A methionine on a strand of the target, the PX domain of rat sorting nexin-27, forms part of a hydrophobic patch flanked by arginines and acidic side chains. A helical minibinder of 73 residues lies across this surface. Every complex described here is a model, and every binding outcome is a prediction drawn from such models, not a measurement.

Target sequence: QAVPISVPTYKHVEQNGEKFVVYNVYMAGRQLCSKRYREFAILHQNLKREFANFTFPRLPGKWPFSLSEQQLDARRRGLEEYLEKVCSIRVIGESDIMQEFLSESDENY

Starting binder: MPPEDMNIEQLENRAEYLETAMWLLGALLDYGDRTGKNSEKFMRFTEQYLRDVEAEYRDVLRVLRRKKAAAGL

Backbone model:
Amino acid sequence: QAVPISVPTYKHVEQNGEKFVVYNVYMAGRQLCSKRYREFAILHQNLKREFANFTFPRLPGKWPFSLSEQQLDARRRGLEEYLEKVCSIRVIGESDIMQEFLSESDENY
Amino acid sequence: MPPEDMNIEQLENRAEYLETAMWLLGALLDYGDRTGKNSEKFMRFTEQYLRDVEAEYRDVLRVLRRKKAAAGL
Repeated sequence: QAVPISVPTYKHVEQNGEKFVVYNVYMAGRQLCSKRYREFAILHQNLKREFANFTFPRLPGKWPFSLSEQQLDARRRGLEEYLEKVCSIRVIGESDIMQEFLSESDENY
Repeated sequence: MPPEDMNIEQLENRAEYLETAMWLLGALLDYGDRTGKNSEKFMRFTEQYLRDVEAEYRDVLRVLRRKKAAAGL
């Protein structure tokens, strides 16, 4: 079943002297927010803690170094798949943890 | 693609997609209202977006109902 949340693109950003990648999160074809990999990792940790009896999909692996564009695209696809799976479960999608993640980013990229 | 150009299966899939979007957007609005997390601009954007999704949903259902009736379903 098609879930209306997607991560169709990523963007290289420089802010406050730091360079990083953000993944653009869309709801039903319209951009809602942009998130760093770390924010997905925190989401995953918080959801696992709150919904301890649920078997969560794996989050794409964390790499300590800069990623190639191929690796970034693979991560994007994995993050998209992750969100699709967790947001399709109503109790998880409606949770404050998920809704805070979907909320406005602190920084506009 | 306009709903008129979709077959029954495509319309049913679209309706389900939009239903999920509506409850996720509704949850986001409720969260923002309850917590004050999101800016007024973000909340207005999200409210308008929910209205746009709801309007498309009603249109999809209207066409789906008509096409089902024409097909004897």

The binder's first helix runs from the target's Pro4, past that methionine, Met27, to an acidic helix bearing Glu94, Asp96 and Glu100. The binder's loop then meets the target's Ser103 and Glu104, and its second helix lies against the target's Arg30. Each trial makes a substitution in the current lead, which at first is the starting binder.

Trial 1, W23D, replaces a first-helix tryptophan resting on the target's Arg90, Gly93 and Glu94. Predicted binding is essentially unchanged, and Trp23 stays. The aspartate forms a salt bridge with Arg90 but sits near the like charge of Glu94, so repulsion and lost packing may cancel the gain.

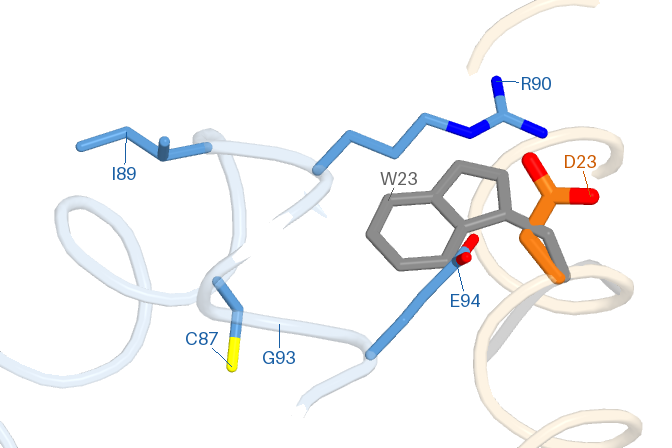
W23D near the target's Arg90, Gly93 and Glu94, with the old side chain gray, the new one orange and target residues blue. Throughout, dashed lines are the polar contacts of just the one model drawn; only those that persist from model to model count as bonds in the text.

Trial 2 makes N13E, at a first-helix asparagine with no lasting target contact. This leaves predicted binding about the same and is not kept. The glutamate only grazes the target's Gln1, probably too lightly to matter.

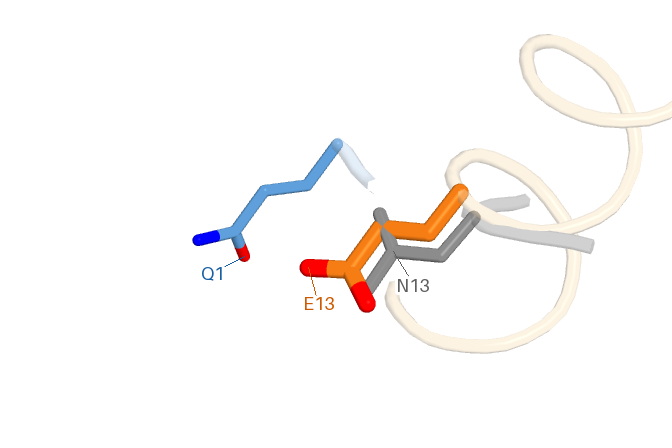
N13E with the target's Gln1.

Trial 3, Y49F, removes the hydroxyl from a second-helix tyrosine that lies against the target's Met27, Ala28 and Arg30 and hydrogen bonds to their backbone. Predicted binding is slightly improved, making this the current lead. Phenylalanine keeps the packing without the hydrogen bonds. Burying a hydroxyl means stripping away its water, and those bonds may not repay that cost.

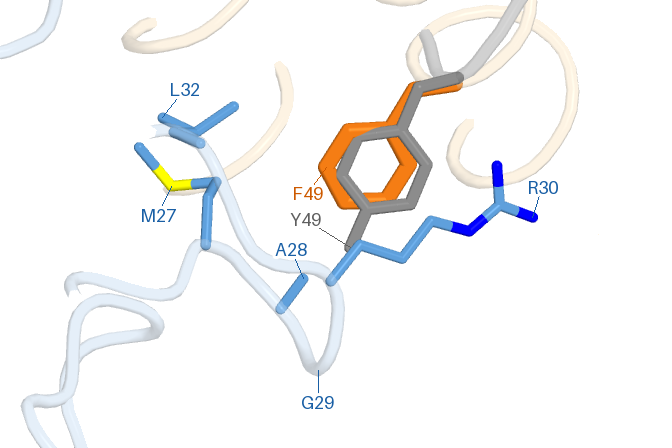
Y49F beside the target's Met27, Ala28 and Arg30.

In trial 4, Y31W enlarges a first-helix ring that covers the target's Asp96, Gln99 and Glu100. There is little change in predicted binding, so Tyr31 remains. Tryptophan also reaches the target's Ser103, but the binder's Asn38 loses its hold on that serine, which suggests an even trade.

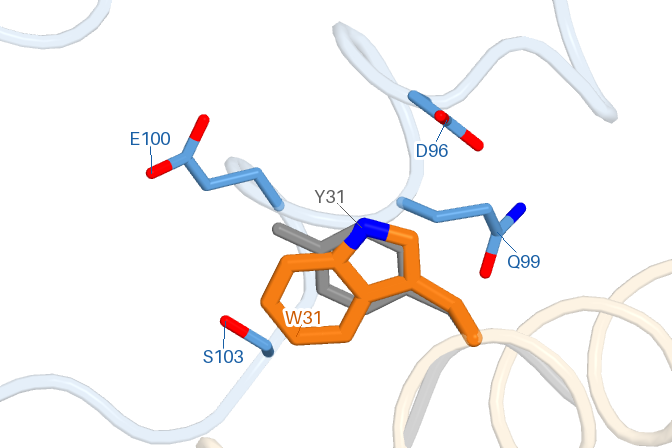
Y31W with the target's Asp96, Gln99, Glu100 and Ser103.

Trial 5 is A27K, at a first-helix alanine touching the target's Glu94 and Gln99. The substitution improves predicted binding and joins the current lead. Lysine touches the same residues, while the binder's Phe42 gains contact with the target's Leu32. No salt bridge appears in this model, but a longer, positive side chain plausibly suits the acidic surroundings.

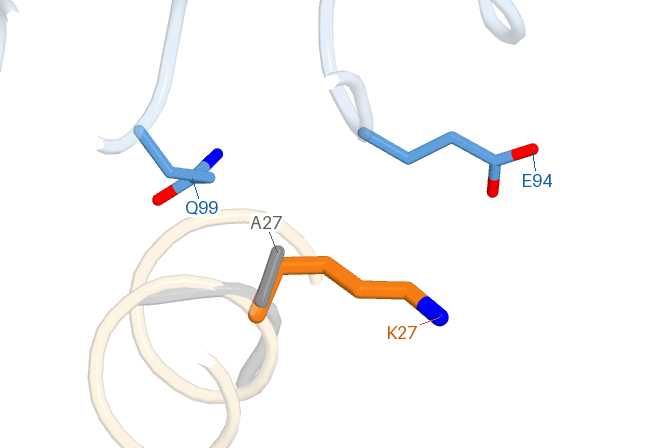
A27K beside the target's Glu94 and Gln99.

Trial 6, F49Y, returns the hydroxyl to the ring lying on the target's Met27, Ala28 and Arg30. Predicted binding is reduced, and the current lead keeps Phe49. The hydrogen bonds to the target's backbone return, binder Leu24 reaches target Ile5, and binder Phe42 leaves target Leu32. As in trial 3, extra hydrogen bonds do not appear to be a net benefit here.

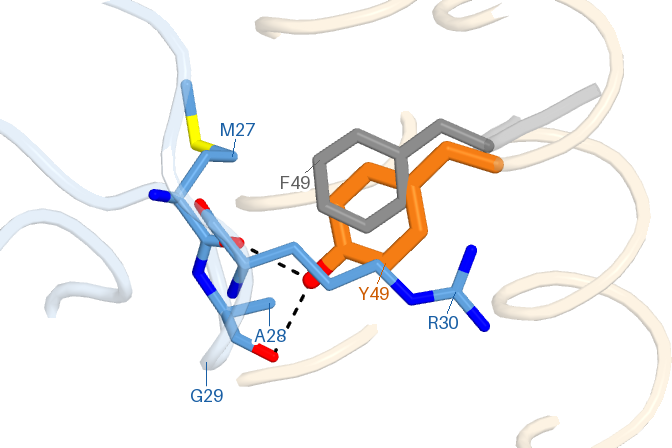
F49Y against the target's Met27, Ala28 and Arg30.

Trial 7, F49V, exchanges that same ring for a small branched side chain. With valine, predicted binding is improved, and the variant becomes the current lead. Val49 touches only the target's Arg30, and binder Lys37 gains contact with target Ser103 as binder Leu28 loses it. The contacts alone do not explain the gain, though a less bulky residue may let the helices settle more comfortably.

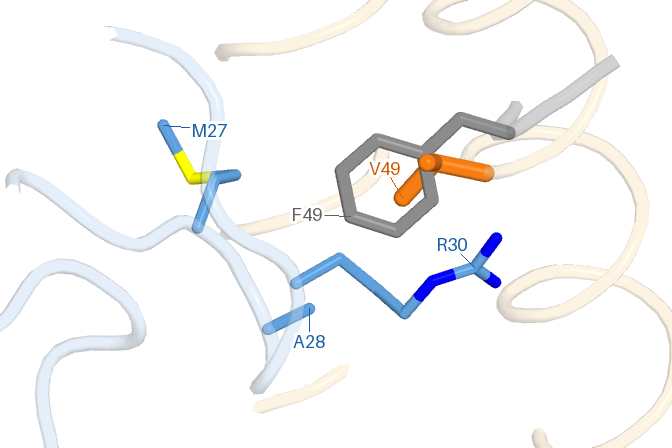
F49V with the target's Met27, Ala28 and Arg30.

Trial 8 makes L25M, where a first-helix leucine meets the target's Met27. Predicted binding holds steady, and Leu25 is retained. The new side chain meets the same partner, so either hydrophobic residue seems adequate.

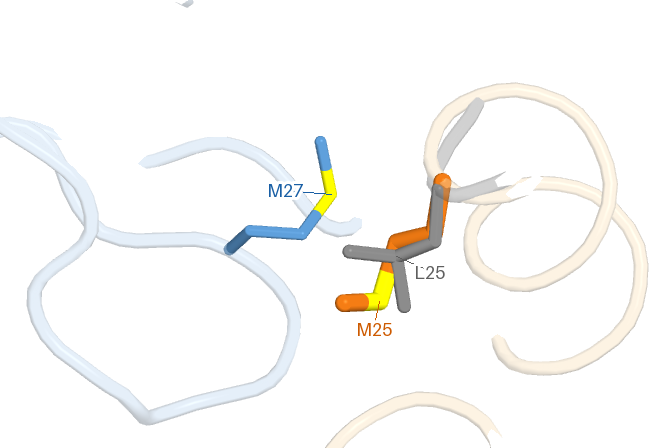
L25M next to the target's Met27.

Trial 9, Y31H, revisits the tyrosine over the target's Asp96, Gln99 and Glu100, which in the current lead also hydrogen bonds to Glu100. Again predicted binding is about unchanged, and the tyrosine stays. Histidine preserves both packing and hydrogen bond. Taken with trial 4, this suggests that the position accepts rings of several sizes.

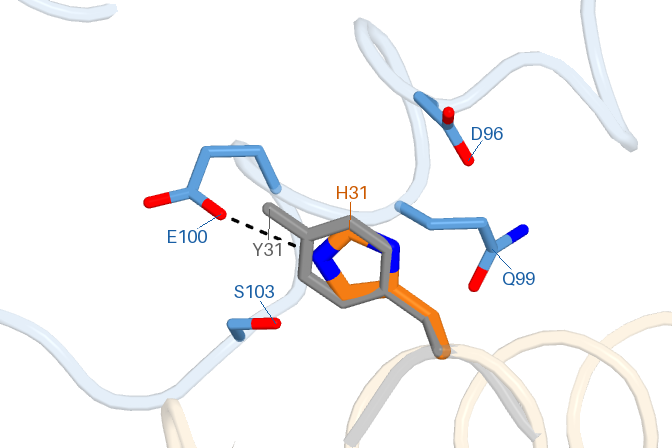
Y31H over the target's Asp96, Gln99 and Glu100.

In trial 10, Y17W alters a first-helix tyrosine nestled against the target's Ala2, Val3, Pro4 and Ala28. The substitution makes no appreciable difference to predicted binding and is set aside. Tryptophan gives up Val3, while the binder's Glu16 and Thr20 pick up contacts with the target's Ala2, perhaps in compensation.

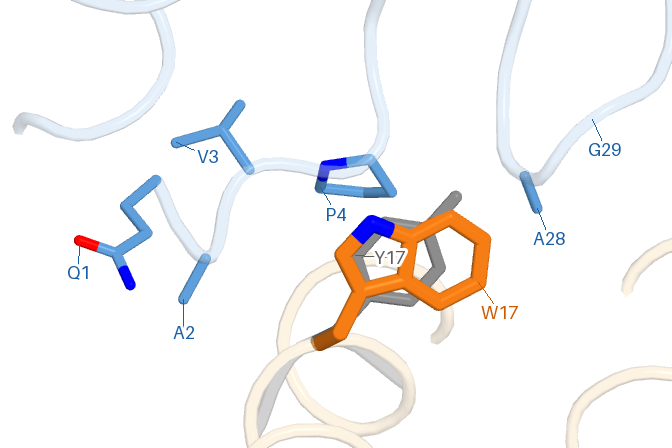
Y17W among the target's Ala2, Val3, Pro4 and Ala28.

Trial 11, K37H, replaces a loop lysine that touches the target's Ser103 and forms a salt bridge with its Asp106. Predicted binding is greatly reduced, so Lys37 stays. The variant cannot be placed reliably on the target, leaving its contacts unknown. Histidine is shorter and mostly neutral, which might suit this acidic region poorly, but that is conjecture.

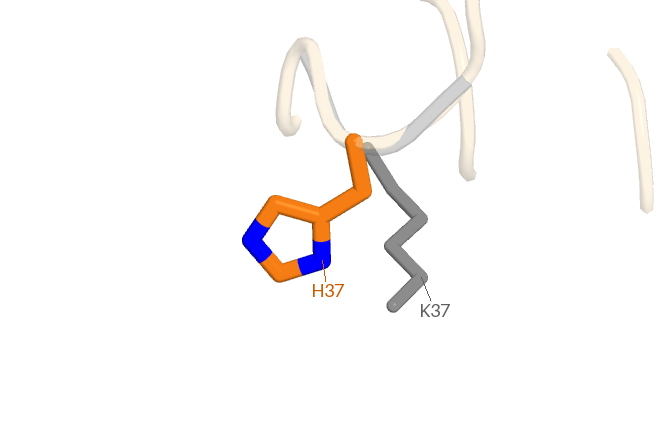
K37H, with the old binder laid onto the new pose and no target residue close enough to draw.

Trial 12, E9R, reverses the charge of a first-helix residue that has no stable partner on the target. Predicted binding scarcely moves, and the current lead stands. The arginine finds no partner either. The binder's Lys37 loses its contacts with target Ser103 and Asp106 here, so their loss alone is unlikely to explain trial 11.

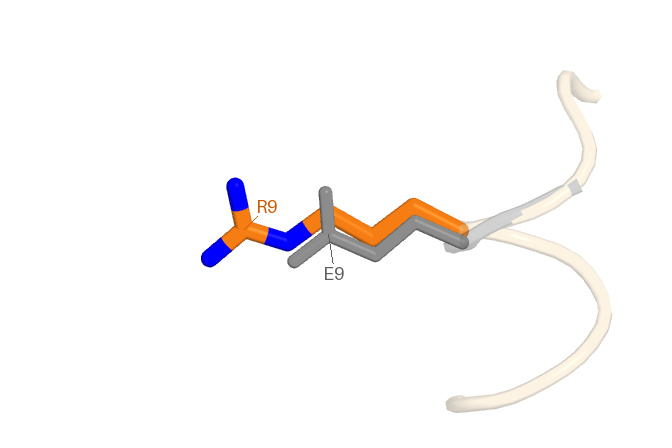
E9R, with no target residue near enough to be shown.

Trial 13 is R34H, at a first-helix arginine that forms a salt bridge with the target's Asp96. The result is a large reduction in predicted binding, and Arg34 is kept. Histidine makes no lasting contact, and the backbone of binder Ser39 loses its hydrogen bond to target Glu104. Arginine's reach and charge probably matter, and a new salt bridge from binder Lys27 to target Glu94 does not make up the difference.

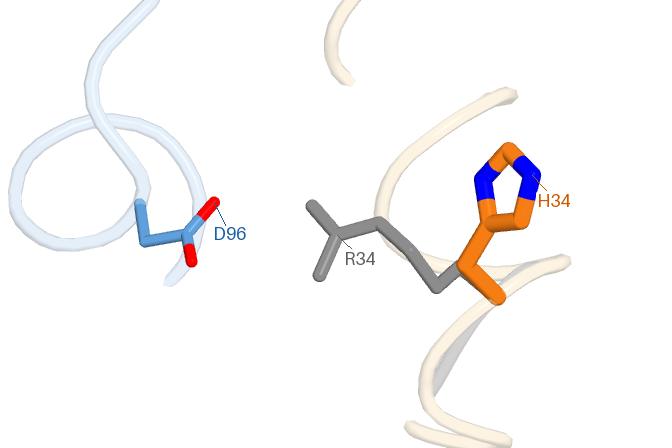
R34H with the target's Asp96.

Trial 14, N38K, changes a loop asparagine that hydrogen bonds to the target's Ser103 and to the backbone of its Glu104. Predicted binding is sharply reduced, and the substitution is dropped. Lysine keeps the Ser103 bond and adds a salt bridge to target Glu100, but loses the backbone bond. Nearby packing shifts too, with binder Leu28 leaving target Leu102. The loop's precise fit seems to count for more than another charge pair.

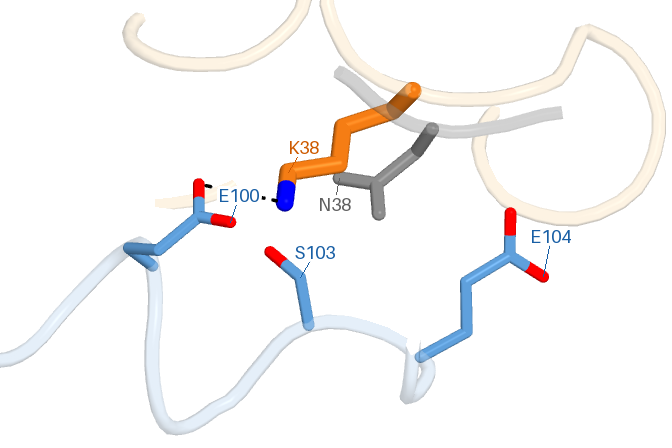
N38K beside the target's Glu100, Ser103 and Glu104.

The best design overall comes from trial 7 and carries A27K and Y49V relative to the start. Its predicted binding is greatly improved over the starting binder, and its interface is modeled with confidence.

Final binder: MPPEDMNIEQLENRAEYLETAMWLLGKLLDYGDRTGKNSEKFMRFTEQVLRDVEAEYRDVLRVLRRKKAAAGL

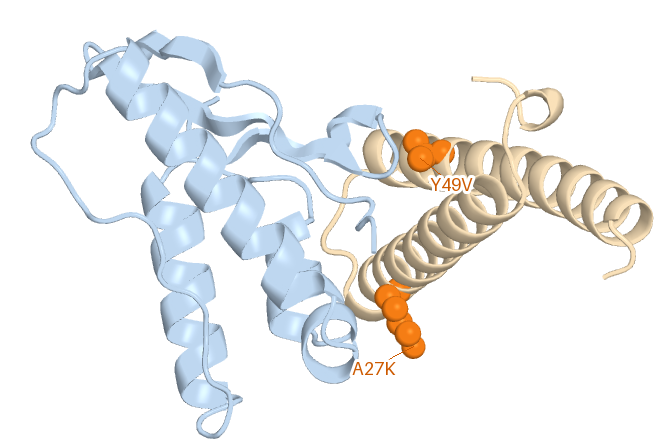
The whole final complex, target pale blue and binder pale orange, with the side chains that differ from the start as orange spheres.

The predictions favor a binder whose first helix lays nonpolar surface on the target: Tyr17 and Ala21 on the target's Pro4, Leu24 and Leu25 on its Met27, and Leu28 on its Leu32 and Leu102. Facing the acidic helix, they favor long, positive side chains at binder positions 27 and 34. In the binder's loop they favor Lys37 and Asn38, with Asn38 and Ser39 hydrogen bonding to the target's Glu104. On the second helix, where Phe45 and Asp52 engage the target's Arg30, position 49 does best with a small hydrophobic residue, valine ranking above phenylalanine and phenylalanine above tyrosine.

Binder positions 9, 13, 17, 23, 25 and 31 tolerate the substitutions tried but gain little from them. The choices to avoid, by these predictions, are histidine at 34 or 37, lysine at 38, and an aromatic ring at 49, especially one bearing a hydroxyl.